The target is the transcriptional regulator MntR.

Target sequence: METKPHPPCPYPDVPSAEKHAHNFKRVRDAHRREIVEDYVEMIAELARVQDDVRTSHLAERFGVSNATVTNRVQRLVGDGLIEDAPYQPLVLTEKGRTIAQESRRRHVLVRDFLIALGVDPDIAEADTEGIEHHVSEETLAAFARFVDRGSAATETTAI

Starting binder: HSSSDDDLEEFEEELEEAREEIRKVLKKAGDDDDDDQIEKLEEQKAKVIELILKLIKKIIDSDDPEERKKLIKIFKSFISLIKLIKEALDEKDS

Modelled complex:
């Protein structure tokens, strides 16, 4: 009995299609939240340099299809992050702007920390996108303190 | 007492283990269960991110410039794994 192999268990508590689908949904939802933050941040950034932010501009920046961007934007509209205004430029709601501002703050803090560690600025920009969504407020505060301490020590470079 | 060498070896071992686990998941990409593969990739991403955050704390606390350089090198390798995982996940999402 103790040598019984670890076969698939046919009993009711073995992972079912419903349990497997629930775990997959949880993983997709985590990935979707990262996409949300990236999209609202990109819309906010583009709006600072141009008046007409379109799905095609997002597709170019993210390197994905226009169909993918259109689907993602429609979800953001449904979440109340983009104004529901068909055929108009993309405009963030107040809720969307708040998320974009927080995402941008996190991005800058992580990037500046990586640069302070001696990562080349172009590489730091790309590396930031890999981890920025996962950094807690406690860790961000530590990054900010680290960067401020280094900045105070080299004070002349900002001036 | 220099605990820094033990930390470096531990992180290097964790990096190699993560590389091997990710390689196994990606090699099974030709197999037919995309949902299982996505779940395994997200689990590996979460593990690598935890290691990155732990490594960052060690980098911040390090007083030895040579130790810090070695820790940063390991950190960059972990970031490369995150990028690899994200690329694989994006392919599945399309």
């Amino acid at each position: 009995m103790e040598t019984k192999p670890h076969p698939p268990c046919p009993y009711p508590d073995v992972p079912s299609a419903e349990k497997h689908a629930h775990n997959f949904k949880r993983v997709r939802d985590a990935h979707r939240r990262e996409i949300v933050e990236d999209y609202v941040e990109m819309i906010a950034e583009l709006a600072r340099v141009q008046d007409d932010v379109r799905t095609s501009h997002l597709a170019e920046r993210f390197g994905v299809s226009n169909a993918t961007v259109t689907n993602r934007v429609q979800r953001l509209v449904g979440d109340g992050l983009i104004e529901d205004a068909p055929y108009q430029p993309l405009v963030l709601t107040e809720k969307g702007r708040t998320i974009a501002q927080e995402s941008r703050r996190r991005h800058v803090l992580v990037r500046d920390f990586l640069i302070a560690l001696g990562v080349d600025p172009d590489i730091a920009e790309a590396d930031t996108e890999g981890i920025e969504h996962h950094v807690s407020e406690e860790t961000l505060a530590a990054f900010a303190r680290f960067v401020d301490r280094g900045s105070a020590a080299t004070e002349t470079t900002a001036i | 007492h220099s605990s820094s060498d033990d930390d470096l070896e531990e992180f290097e071992e964790e990096l190699e283990e993560a590389r091997e686990e990710i390689r196994k998941v990606l090699k099974k990409a030709g197999d037919d269960d995309d949902d299982d593969q996505i779940e395994k990739l997200e689990e590996q991403k979460a593990k690598v991110i935890e290691l990155i955050l732990k490594l960052i704390k060690k980098i911040i606390d390090s007083d030895d410039p040579e130790e810090r350089k070695k820790l940063i090198k390991i950190f960059k390798s972990f970031i490369s794994l995150i990028k690899l995982i994200k690329e694989a996940l994006d392919e599945k999402d399309s």

Every structure and outcome here is computed rather than measured, with each mutation's effect inferred from the predicted complex.

The first candidate, I56→F in the binder's second helix, ranks higher than the start and becomes the reference. Isoleucine touches target F113 and F143; phenylalanine keeps both and reaches L114 and I131 as well. The larger ring probably fills this hydrophobic pocket more completely.

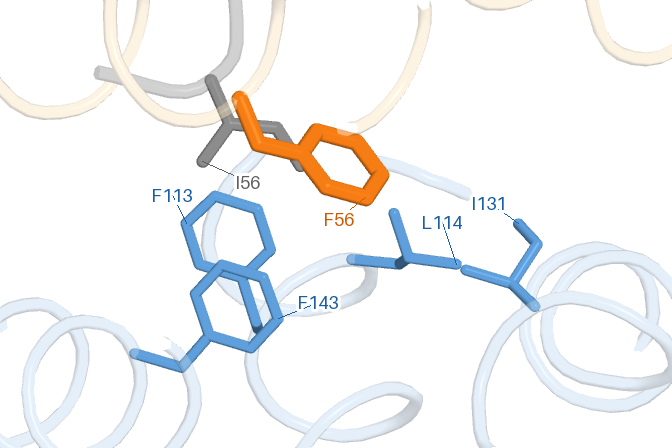
I56→F, with the old side chain in gray, the new one in orange, and target F113, L114, I131 and F143 in blue. Here and below, any dashes link polar atoms that lie close in one sampled model; the description keeps to bonds found in a majority of the models.

Combining I60→K in helix 2 with K83→R in helix 3 ranks far lower. In the reference, I60 lies against target F113, A142, F143 and F146, while K83 forms a salt bridge with target D127. The mutant cannot be placed reliably, so its contacts are unknown. A charge among those aromatic rings is the likelier culprit, though the mutations are not separated.

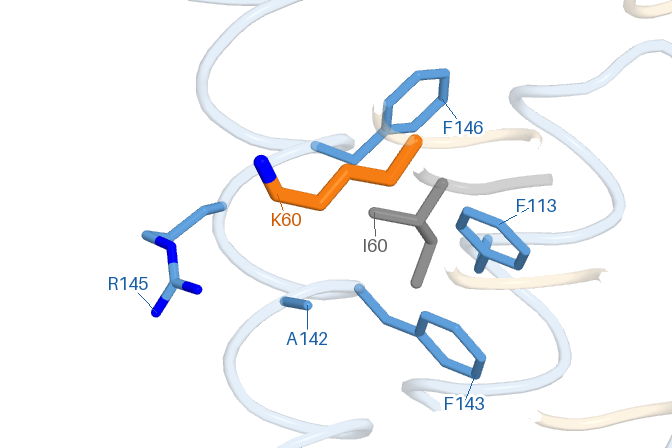
I60→K, with target F113, A142, F143, R145 and F146.

F56→I with K57→L is predicted to destabilize the complex greatly. The reversion gives up target L114 and I131, and leucine loses the lysine's glancing contact with target T139. Poorer pocket filling plausibly explains much of the drop, but K57→L may add to it.

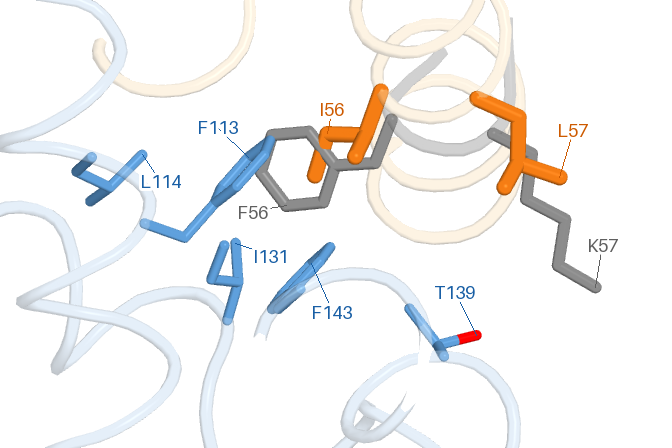
F56→I and K57→L, with target F113, L114, I131, T139 and F143.

E39→Q, E42→R and I60→T, all in helix 2, leave the ranking about where it was and are not kept. Q39 settles against target F24, and R42 hydrogen-bonds to target H31 as the glutamate did. T60 retains target F113 and F146 but loses A142 and F143, so a smaller branched residue seems tolerable, at least in this company.

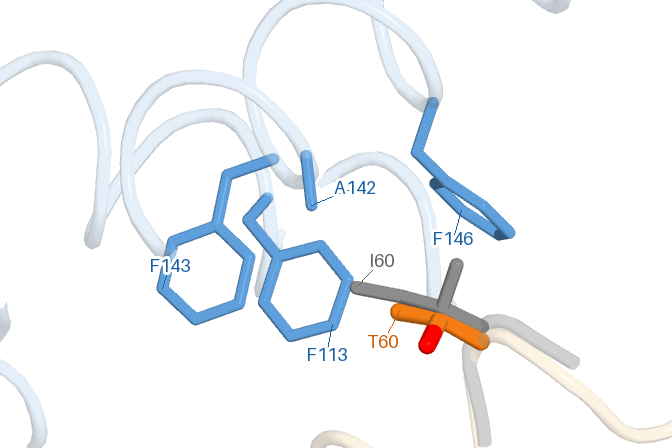
I60→T, with target F113, A142, F143 and F146.

A46→S with F75→Y is predicted to stabilize the complex, and both carry forward. On helix 3, tyrosine preserves the ring's packing against target L114 and adds a hydrogen bond to target D127. Position 46 merely loses a faint contact with target V27, which makes the tyrosine hydroxyl the more plausible contributor.

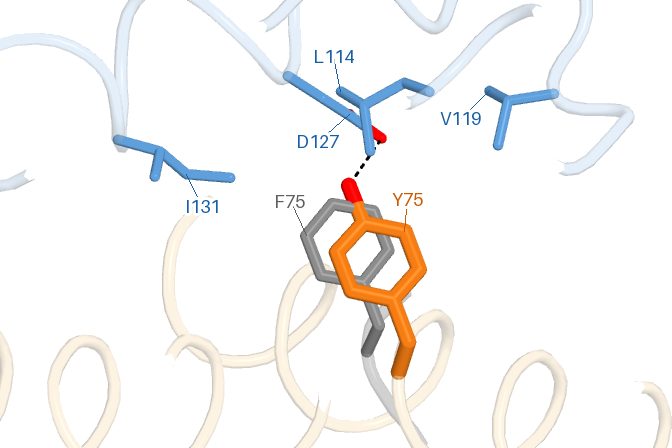
F75→Y, with target L114, V119, D127 and I131.

The helix 3 mutations K76→Q, I82→V and K83→N make little difference, so the reference stands. Neither residue at 76 engages the target consistently, and V82 only grazes target G130. N83 gives up the salt bridge to target D127, suggesting that this ion pair is dispensable.

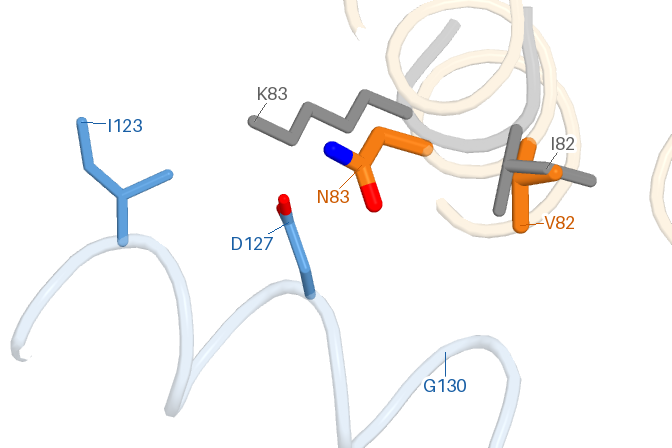
K83→N and I82→V, with target I123, D127 and G130.

A candidate with Y75→F and K83→D ranks lower. Both mutations bear on target D127: one removes the hydrogen bond to it, and the other replaces its salt-bridge partner with a nearby carboxylate. The lost bond, charge repulsion or both could be responsible.

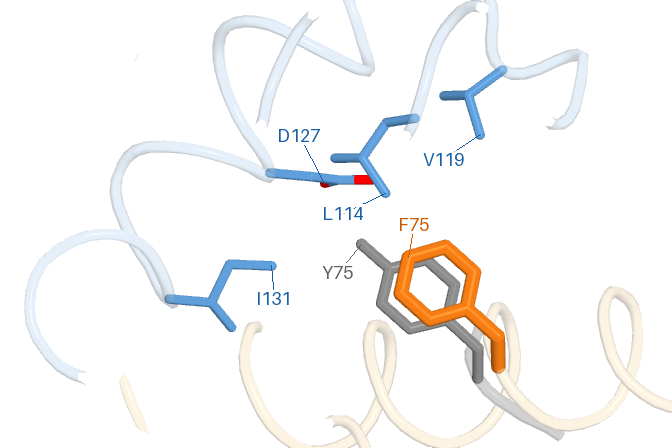
Y75→F, with target L114, V119, D127 and I131.

K86→R, further along helix 3, ranks level with the reference and is set aside. Arginine reaches target G130, where lysine had no lasting contact, but binder R68 loses its packing against target F146. The two changes may cancel, or neither may matter much.

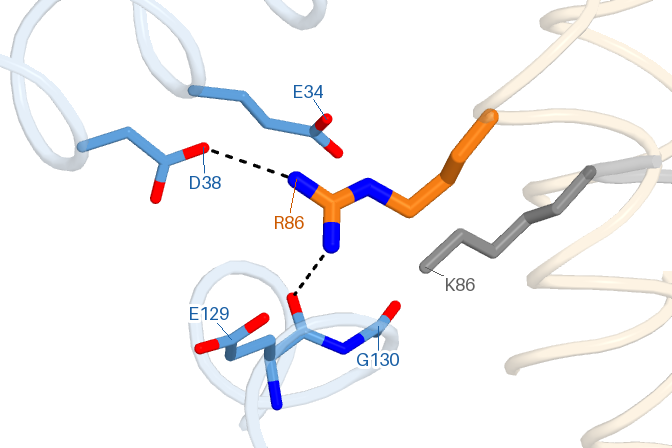
K86→R, with target E34, D38, E129 and G130.

E42→L together with S77→G ranks higher and gives a new reference. The glutamate rests only on target V27 here, whereas leucine spreads across V27, R28 and H31. A nonpolar side chain probably suits the surface formed by the valine, the arginine's aliphatic stem and the histidine ring. Position 77 has no persistent target contact either way, although an indirect effect of glycine remains possible.

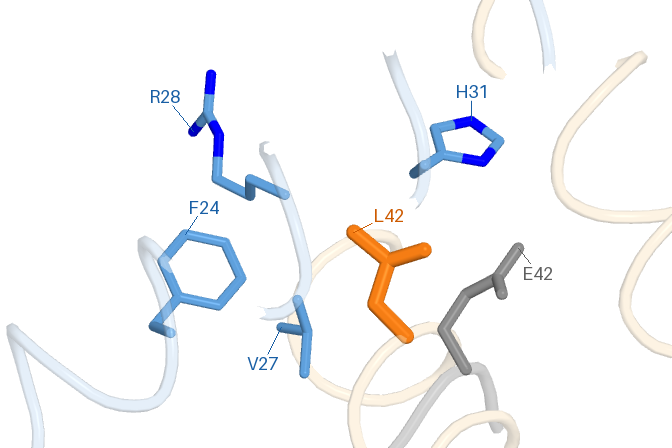
E42→L, with target F24, V27, R28 and H31.

E39→D, D90→Q and D93→E are together predicted to stabilize the complex, and all are adopted. D39 keeps its contact with target F24 and gains packing and a salt bridge with target R28. At the end of helix 3, Q90 trades packing on target V64 and a salt bridge with R72 for light contact with F62 and G63. E93, like the aspartate, hydrogen-bonds to target H31 and pairs with R72. The new R28 bridge is an appealing explanation, but it is not tested alone.

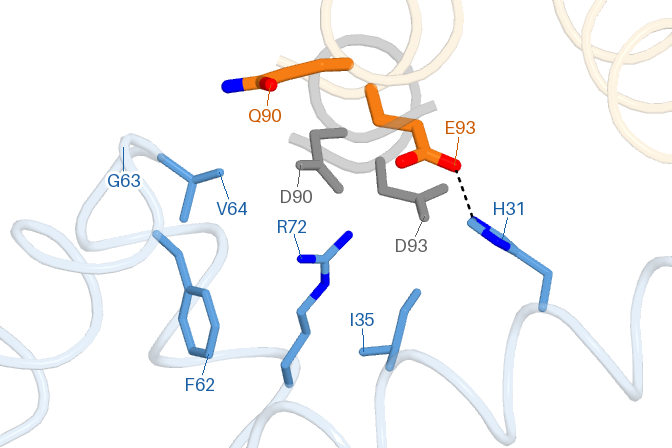
D93→E and D90→Q, with target H31, I35, F62, G63, V64 and R72.

With I52→E in helix 2, the design ranks lower. Glutamate actually packs against target I131, which the isoleucine only brushes in the reference. Pressing a carboxylate against a hydrocarbon side chain probably costs more in lost hydration than the contact repays.

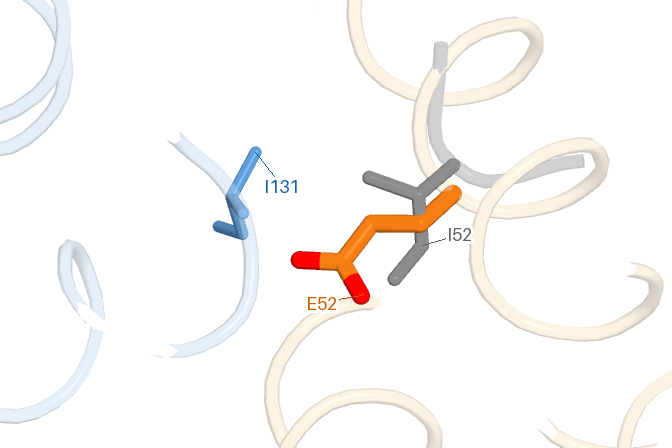
I52→E, with target I131.

The helix 3 pair I72→Y and I79→H is predicted to destabilize the complex. Y72 exchanges a slight contact with target L117 for packing on V119 and a hydrogen bond to D127. H79 keeps the packing on target D127 and I131 and adds hydrogen bonds to the backbone of D127 and E129, while binder K76 takes over the salt bridge from K83. These contacts do not explain the loss, though partly burying new polar groups may be costly.

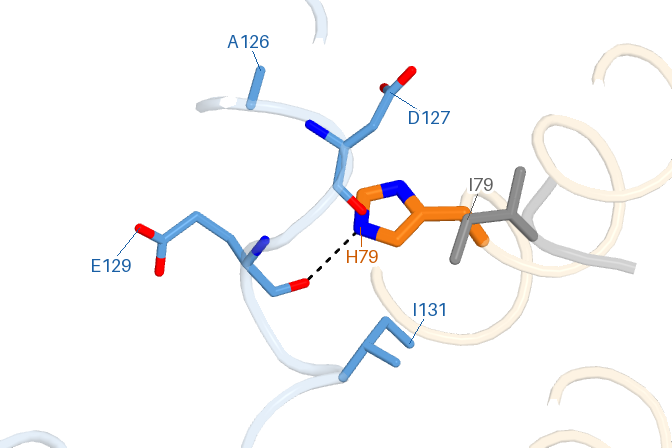
I79→H, with target A126, D127, E129 and I131.

The ranking hardly moves for I49→Y with K86→H, and neither is retained. On helix 2, tyrosine extends the contact with target H134 to G130 and I131, while H86 loses the lysine's light touch on target E129 and G130. Binder I79 also leaves target I131, so packing may simply be redistributed.

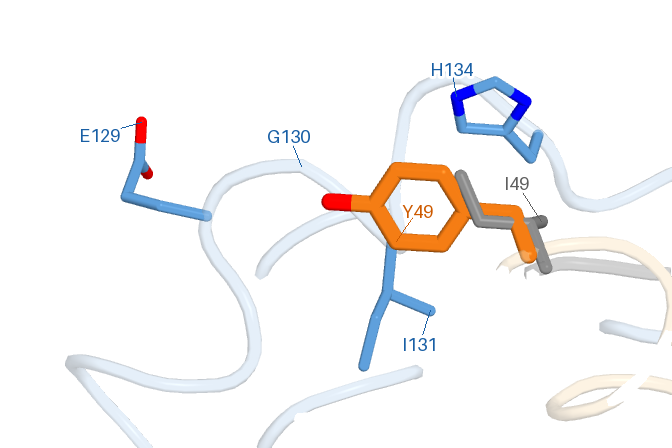
I49→Y, with target E129, G130, I131 and H134.

E93→I is essentially neutral, leaving the reference in place. Isoleucine replaces the hydrogen bond to target H31 with packing, and the salt bridge to target R72 with a backbone hydrogen bond. Binder E91 also picks up target V64 and S65, which may help compensate.

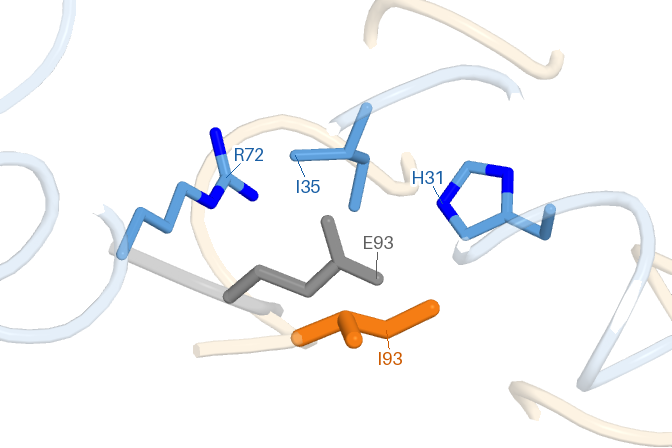
E93→I, with the old binder laid onto the new pose, beside target H31, I35 and R72.

L53→S with F56→L ranks far lower. L56 holds target F113 and F143 but misses L114 and I131, just as isoleucine did. Serine gives up the light contacts of L53 with target I131, H134 and V135 and only skims T139, and binder I79 loses target I131 too. The hydrophobic center of the interface appears thinned, possibly by both mutations.

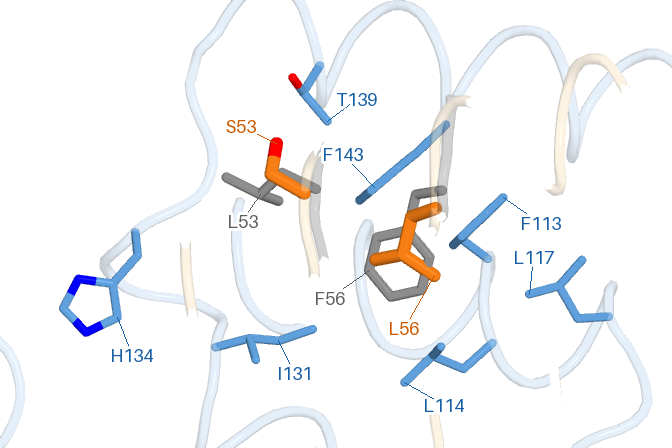
F56→L and L53→S, with target F113, L114, L117, I131, H134, T139 and F143.

On its own, I60→A is predicted to destabilize the complex severely. Alanine still touches target F113 and F146 but no longer reaches F143. Threonine also lost F143 with no net penalty, so that contact cannot be the whole story. The β-branched bulk shared by isoleucine and threonine may fill space that a methyl group leaves empty.

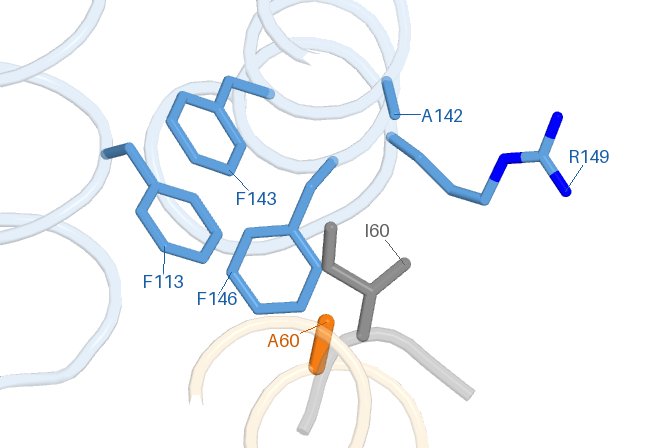
I60→A, with target F113, A142, F143, F146 and R149.

E43→M in helix 2 ranks about the same as the reference and is not taken up. Methionine keeps the glutamate's contact with target F24 and adds N23 and V27, but extra packing at this spot seems to count for little.

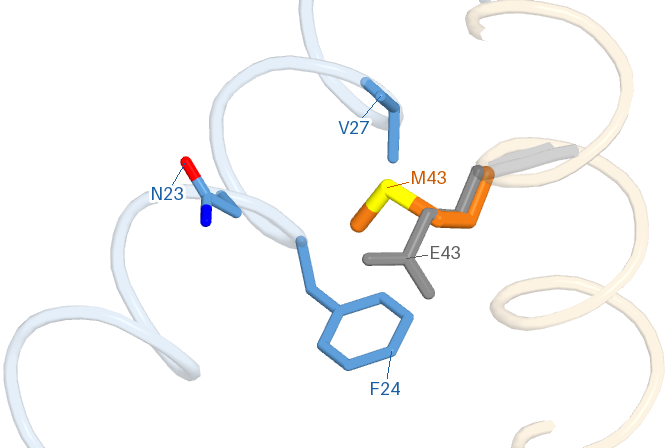
E43→M, with target N23, F24 and V27.

The best design carries E39→D, E42→L, A46→S, I56→F, F75→Y, S77→G, D90→Q and D93→E. It ranks far higher than the start and has a confidently predicted interface, in which S46 now hydrogen-bonds to target R26.

Final binder: HSSSDDDLEEFEEELEEAREEIRKVLKKAGDDDDDDQIDKLLEQKSKVIELILKLFKKIIDSDDPEERKKLIKIYKGFISLIKLIKEALQEKES

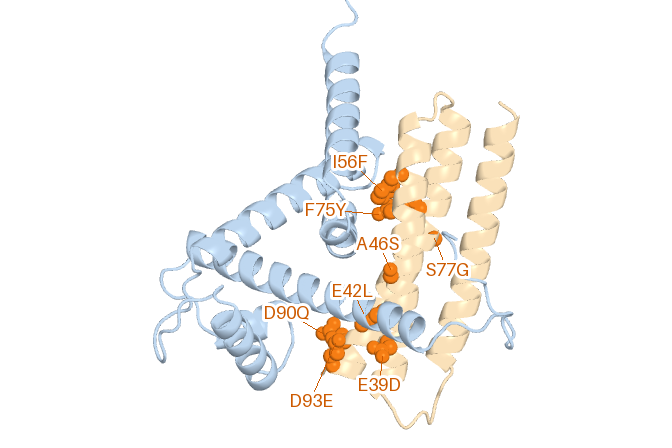
The whole final complex, with the target in pale blue, the binder in pale orange and side chains that differ from the start as orange spheres.

Above all, the predictions favor a binder that fills the target's hydrophobic patch of F113, L114, I131, F143 and F146. That means phenylalanine at binder position 56 and a side chain with some bulk at 60, where isoleucine serves and threonine appears tolerable. Higher-ranking combinations also place tyrosine at 75 to hydrogen-bond with target D127, leucine at 42 across target V27, R28 and H31, and aspartate at 39 opposite target R28, though each arrived with other mutations. The salt bridges from binder positions 83 and 93 look replaceable, and added contacts at 43, 49 and 86 bring no clear gain.

The predictions disfavor alanine at binder position 60 and glutamate at 52. They also go against combinations that shrink 56, put lysine at 60, set aspartate at 83 beside target D127, or replace both I72 and I79 with polar aromatic residues.